# Fitting a minibinder to a Knr4/Smi1-like domain

The surface this binder covers centres on a target loop rich in hydrophobic side chains, with a helix leading into it and short stretches of strand, helix and loop nearby. The target is a Knr4/Smi1-like domain-containing protein from Planctomycetia, and the binder has 65 residues and three helices. Every structure and outcome here is a computational prediction, not an assay result.

Target sequence: MALEIAEIQSRLDEQFVPLEPILTGFRLVSSEVTQEDIDRFQQQLDVVLPKHFQAMLRRFDFGCFTLGPIAFCNTGDFLSWTYQNNRGDFANEYPWWGSGTRPDNLLLIANSDPYAVLLNCNDETISVFKHGEAWSDHEIIVAKDFELFIRGLGTVFLMRNAEGGNSLLADEVSIEAGGGKGNAFWRWFAE

Starting binder: SKQGFPWLTDEEYEEVVRIARRGAERVEASDDPAERDRIIDEALDELDPLFPPGYIEEHARRHGR

Co-folded model of the target and the binder:
Amino acid sequence: MALEIAEIQSRLDEQFVPLEPILTGFRLVSSEVTQEDIDRFQQQLDVVLPKHFQAMLRRFDFGCFTLGPIAFCNTGDFLSWTYQNNRGDFANEYPWWGSGTRPDNLLLIANSDPYAVLLNCNDETISVFKHGEAWSDHEIIVAKDFELFIRGLGTVFLMRNAEGGNSLLADEVSIEAGGGKGNAFWRWFAE
Amino acid sequence: SKQGFPWLTDEEYEEVVRIARRGAERVEASDDPAERDRIIDEALDELDPLFPPGYIEEHARRHGR
């Protein structure tokens, strides 16, 4: 059973507040993102962001947020980072989609080693693909929406055993968050 | 080891907590922004051996250091 966002936030605060400001960026902290910011982002990229994604951006600051090996944004401005990595002009020198145009419905929202993380704006799903592989052949759905993705990350992060034996936890989260196709990702994240 | 830092033994995790808390106390005691930044950088340097190669450097870079 995946933890609720409030439980995840509370447990991350308990662990990481005492370590700030030395170690920071490991908690779900309040967002300053406005609806105007979201509207501007949508116009810049000509996309419509899913409701669950917008709601999460309004609640929490993903500008410098890290859970284990998954890190969001490296600049403190999540929407600006996301724009820069999804823009379709020459300023984006190494577009995640390779040659041609960005698929209309997909946005890179986190970029970690080995996984790039995509949001599907049409159906809200979160998928991943490994760097070095073509996204179109190797994309795997890992969560039904962004909220479930964050709940899955938080659940595995907080409940895994450092001594191993986390495959059952990872597989249970894979099913609950994304319907079960994402086991490879969730097992990797749980290591 | 503790959740979030699986490469650490329990003893090493206690040391990470000790270093970070001492750093936080030193920062809280200082009114000088330059001194506060120096204290954070020193604490990060003390933490570096307890983390995988490059981890603390990447963390510092993500948070403006």

Each round edits the baseline, the best design so far, and is compared with it.

## Along the target's central loop

Round 1 changes H to Y at position 59, in the binder's third helix. The histidine rests against target L23 and F26 and hydrogen-bonds to the backbone of T24. In this model, the edit appears to leave binding about the same, so the baseline stays. Tyrosine keeps those contacts and adds hydrogen bonds to the target's I22 backbone and T24 side chain. Binder H63 loses its packing against target T24, which may offset the gain.

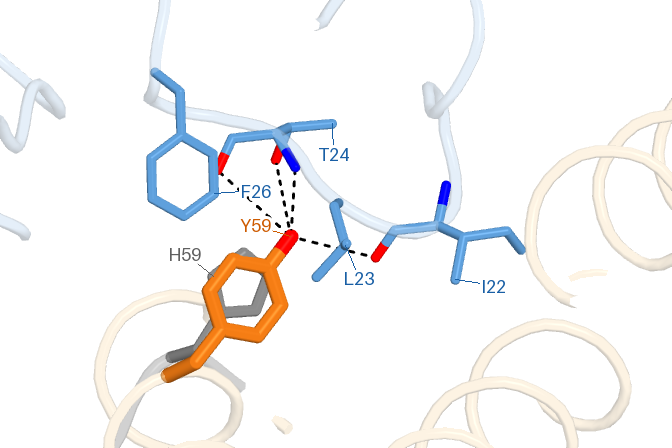
H to Y at position 59 beside target I22, L23, T24 and F26, with the old side chain gray, the new one orange and target residues blue. Only one of the repeated predictions is pictured each time, with dashes for its possible hydrogen bonds; the text goes by what most predictions agree on, which may be fewer bonds.

Round 2 changes G to A at position 23, where the first helix grazes target I22. With this edit, the complex is predicted to form about as readily, and the baseline stays. The added methyl meets target I22 while binder V27 leaves target P21, perhaps an even trade.

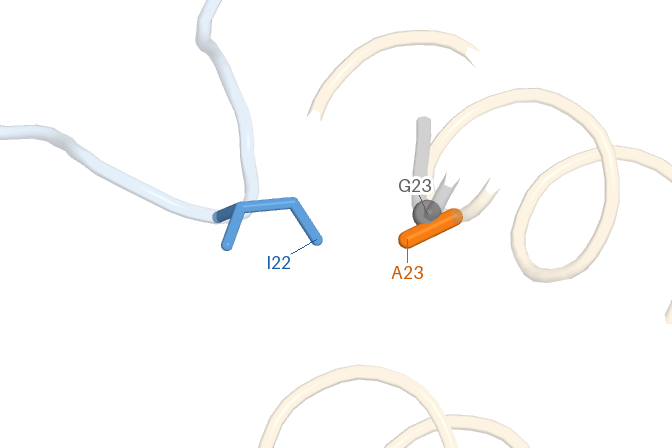
G to A at position 23, next to target I22.

Round 3 changes A to H at position 20, a first-helix residue nestled against target L19 and I22. According to the structural model, binding decreases sharply. Histidine reaches target L23 and hydrogen-bonds to the L19 backbone, but binder V17 loses touch with target L19. A bulky polar ring probably fits poorly in this tight, greasy spot.

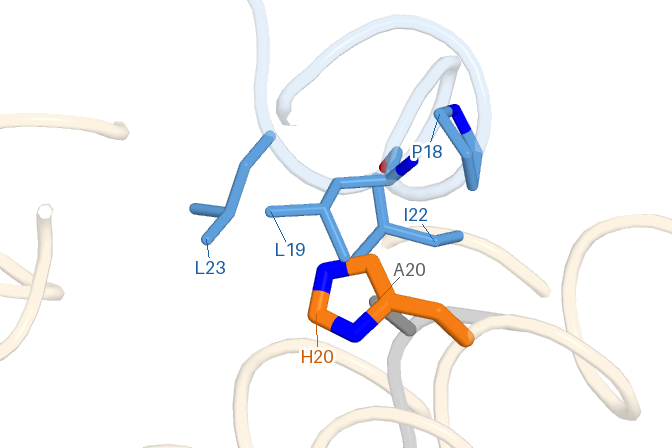
A to H at position 20, among target P18, L19, I22 and L23.

## The binder's N-terminal loop and helical face

Round 4 combines Q to D at position 3, H to Y at position 59 and A to R at position 60. The glutamine touches target L158 and hydrogen-bonds to its backbone, the histidine lies along target L23, T24 and F26, and the alanine has no lasting contact. This variant is a better predicted binder and becomes the baseline.

The aspartate forms a salt bridge with target R11, the tyrosine repeats its earlier hydrogen bonds, and the arginine finds no steady partner. Since tyrosine alone changed little, the new charge pair is a plausible explanation, though it is not tested separately.

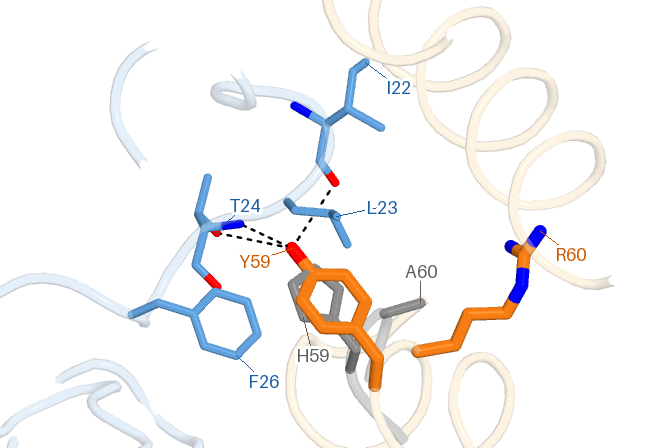
H to Y at position 59 and A to R at position 60, with target I22, L23, T24 and F26.

Round 5 makes P to K at position 6, V to D at position 17 and L to A at position 47. The proline skims target R160 and A162, the valine skims L19, and the leucine leans on L23. The model flags this set as probably looser than the baseline. The binder shifts, its lysine hydrogen-bonds to the backbone of target F189 and E191, and the salt bridge to target R11 disappears. Alanine no longer reaches target L23, and aspartate puts a charge near L19. Any of these could contribute.

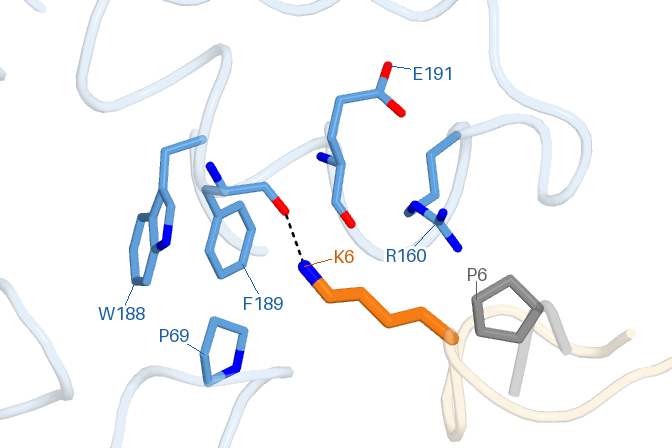
P to K at position 6, with target P69, R160, W188, F189 and E191.

Round 6 changes A to L at position 43 and L to Q at position 44, second-helix neighbours that both press against target I22. In this model, the pair appears to leave the binder far worse at binding. No reliable placement emerges, so there are no new contacts to read. Crowding at one position and polarity at the other are both possible causes.

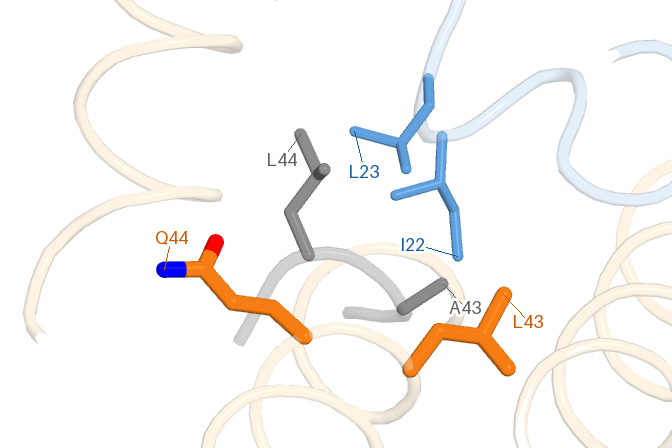
A to L at position 43 and L to Q at position 44, with target I22 and L23.

Round 7 changes Y to F at position 55, where the third-helix tyrosine only brushes target F26. After this edit, the complex is predicted to form more readily, giving a new baseline. Phenylalanine settles against target F26, binder L44 and F51 meet target L23, and binder V16 meets target L19. Removing the hydroxyl likely lets this hydrophobic patch close more snugly.

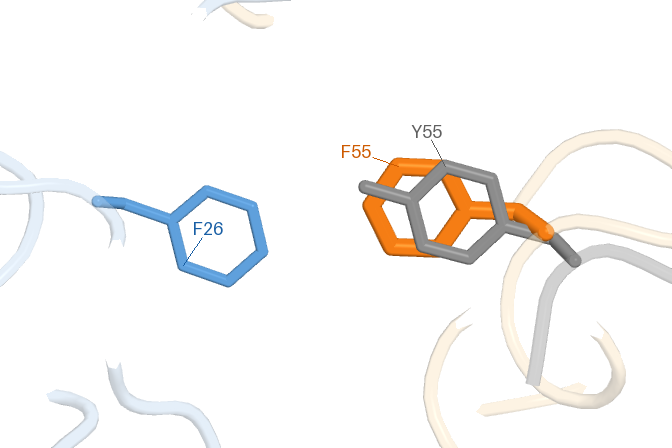
Y to F at position 55, beside target F26.

Round 8 makes D to S at position 3, V to M at position 16 and Y to R at position 59. The aspartate pairs with target R11, the valine touches L19, and the tyrosine lies along I22, L23, T24 and F26. According to the structural model, binding falls steeply. The binder moves, serine cannot keep the salt bridge, and methionine contacts target L23. Arginine hydrogen-bonds to target T66 and the T24 backbone but gives up the ring's packing. The blame cannot be divided among the edits.

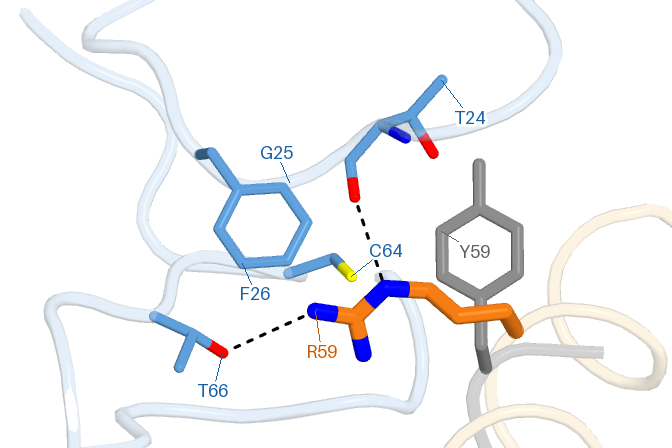
Y to R at position 59, with the old binder overlaid on the new pose, near target T24, F26, C64 and T66.

## Around target I22

Round 9 changes G to I at position 23, the glycine that grazes target I22. The variant is a much worse predicted binder than the baseline. Isoleucine does contact target I22, but binder R21 comes away from target P18, and binder P6 from target N161. Since alanine was tolerated, the space probably holds a methyl but not a larger branched group.

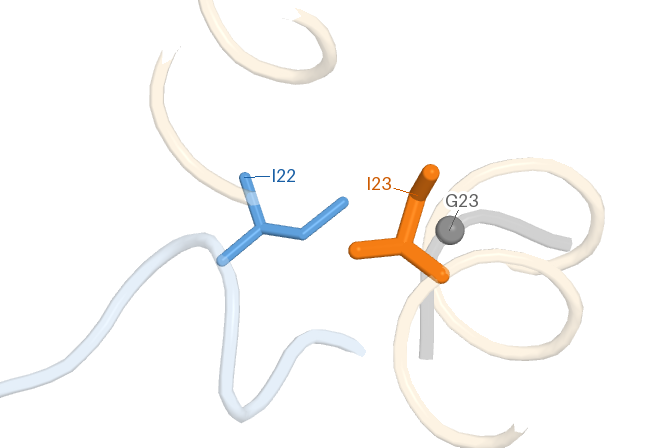
G to I at position 23, next to target I22.

Round 10 changes L to R at position 44, where the leucine sits against target I22 and L23. The prediction is probably looser binding. Arginine hydrogen-bonds to the target's I22 backbone but loses the hydrophobic contacts, and binder Y59 loses its own bond to that backbone. As with glutamine in round 6, a polar group seems a poor replacement here.

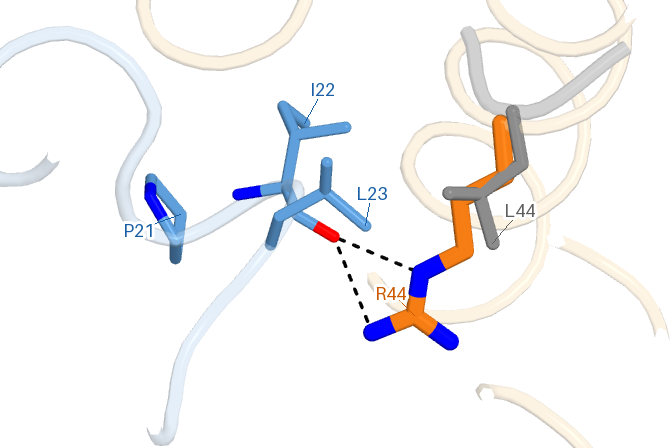
L to R at position 44, with target P21, I22 and L23.

## The rim and centre of the interface

Round 11 makes K to E at position 2, P to E at position 6 and R to K at position 21. The lysine has no steady partner, the proline touches target R160 and N161, and the arginine lies on target P18, hydrogen-bonding to the backbone of P18 and E20. In this model, the edits appear to weaken binding. Binder E2 skims target Q15, binder E6 keeps only target R160, and the new lysine loses the hydrogen bonds. The salt bridge to target R11 also goes, so the added negative charges may unsettle the binder's loop.

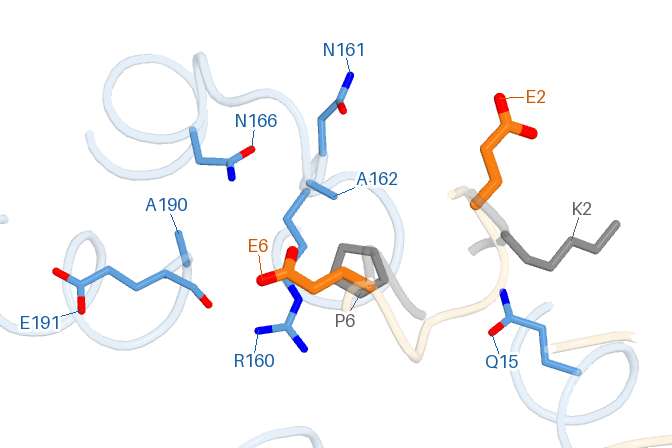
P to E at position 6 and K to E at position 2, with target Q15, R160, N161 and A162.

Round 12 makes D to G at position 3, F to L at position 5 and A to R at position 20. The old residues meet target R11, F16, and the L19 and I22 pair, respectively. With these edits, the complex is predicted to form far less readily. Glycine drops the salt bridge, and leucine touches target Q15 and F16. Arginine spreads across target P18, L19, E20 and I22, while binder R21 loses target P18. Crowding at position 20 would fit the histidine result, though the other edits may matter too.

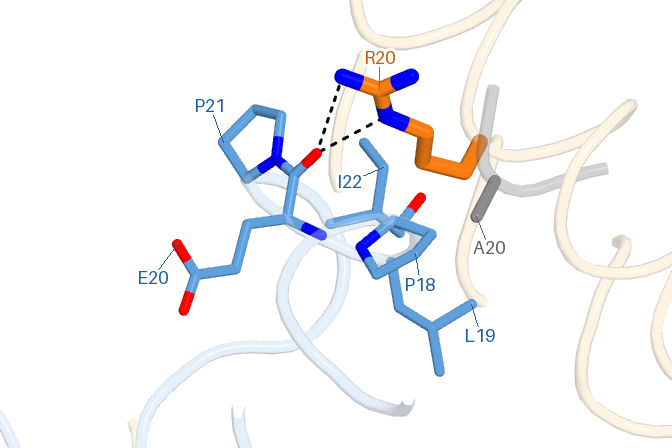
A to R at position 20, with target P18, L19, E20, P21 and I22.

Round 13 makes K to P at position 2, R to Q at position 36 and F to Y at position 55. Only the phenylalanine has a steady contact, with target F26. According to the structural model, binding decreases. Proline touches target Q15 and glutamine makes no lasting contact. Tyrosine eases away from target F26, and the contacts with L19 and L23 gained in round 7 vanish, which points to the restored hydroxyl.

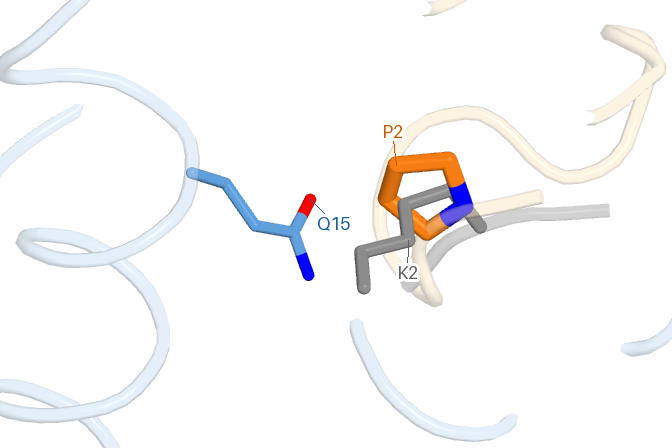
K to P at position 2, beside target Q15.

Round 14 makes G to A at positions 4 and 23, plus Y to R at position 59. The first glycine skims target F157, L158 and R160, the second skims I22, and the tyrosine spans I22, L23, T24 and F26. The result is a far worse predicted binder. The alanines meet target F16 and I22, while arginine keeps F26 and the T24 backbone but loses I22 and L23. The salt bridge to target R11 breaks as well. Alanine at position 23 was harmless earlier, so suspicion falls on the other two edits.

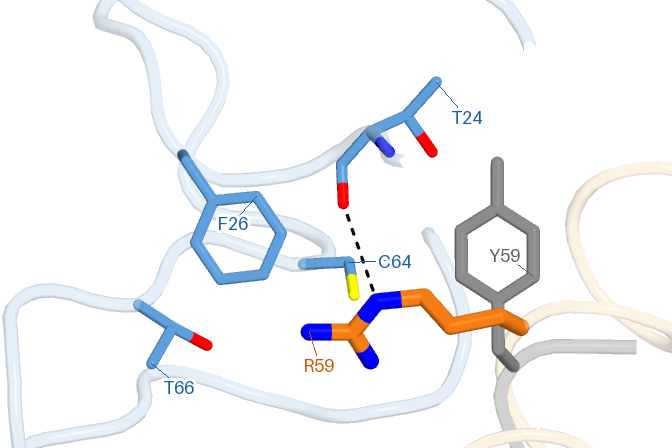
Y to R at position 59, with the old binder overlaid on the new pose, near target T24, F26, C64 and T66.

Round 15 makes A to V at position 20, R to G at position 21 and Y to V at position 59. The alanine touches target L19 and I22, the arginine holds the P18 and E20 backbone, and the tyrosine covers I22, L23, T24 and F26. The model flags this set as probably much looser. The binder shifts, and its V20 adds a contact with target L23. Glycine makes no steady contact, and binder V59 keeps only target L23. Extra bulk at 20, a more flexible helix and the missing ring could each play a part.

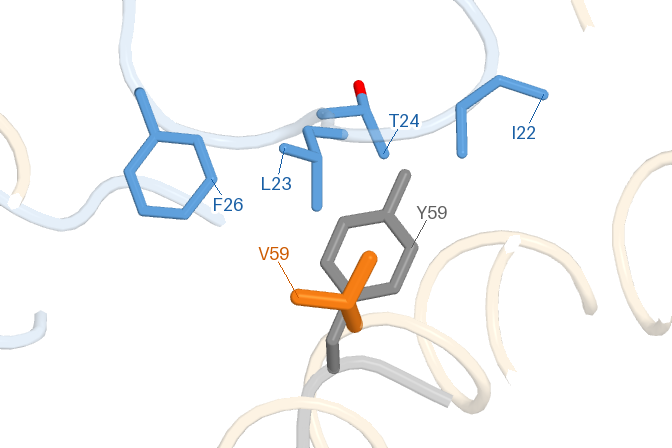
Y to V at position 59, with the old binder overlaid on the new pose, near target I22, L23, T24 and F26.

Round 16 changes F to L at position 5 and L to Y at position 50. The phenylalanine rests on target F16, and the second-helix leucine has no steady partner. In this model, the pair appears to improve binding, and it becomes the baseline. The new leucine touches target Q15 as well as F16, the tyrosine makes no lasting contact, and binder R21 lets go of target P18 and E20. These contacts do not clearly explain the gain, and neither edit is tested alone.

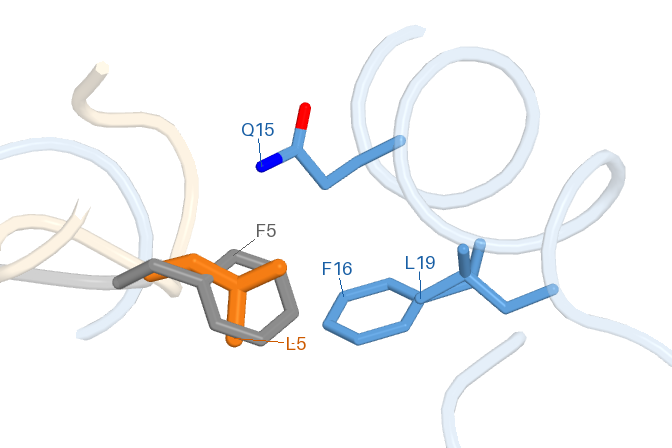
F to L at position 5, with target Q15, F16 and L19.

## What this target wants

The best design is the round 16 variant, predicted to bind far better than the start, with a confidently modelled interface. It carries D3, L5, Y50, F55, Y59 and R60.

Final binder: SKDGLPWLTDEEYEEVVRIARRGAERVEASDDPAERDRIIDEALDELDPYFPPGFIEEYRRRHGR

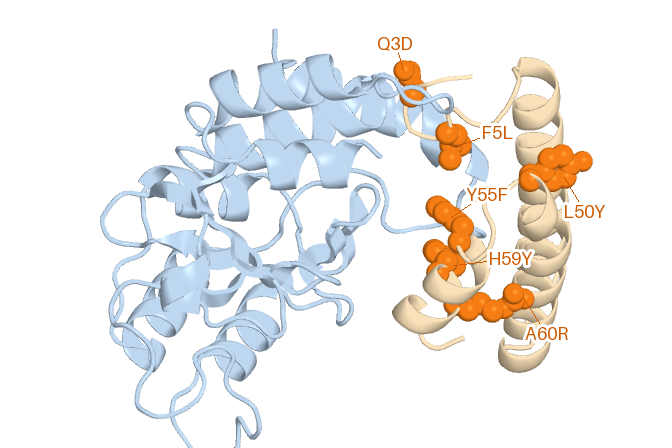
The final complex, with the target pale blue, the binder pale orange and side chains that differ from the start as orange spheres.

The predictions favor a close hydrophobic fit around target L19, I22, L23 and F26. Binder A20, I40, A43, L44, L47 and F51 supply much of it, and phenylalanine beats tyrosine at position 55. Position 59 suits a ring that can both pack and hydrogen-bond, either histidine or tyrosine. Positions 20 and 23 do best small: alanine at 20, and glycine or alanine at 23.

In the binder's N-terminal loop, the favored design has aspartate at 3 facing target R11, glycine at 4 bonding to the F157 backbone, a hydrophobic residue at 5 against F16, and proline at 6. The evidence there comes from combined edits and is less certain.

The predictions argue against bulk at positions 20 and 23, polar side chains at 44, and probably the loss of the ring at 59. On this surface, an extra hydrogen bond does not appear to repay a disturbed hydrophobic fit.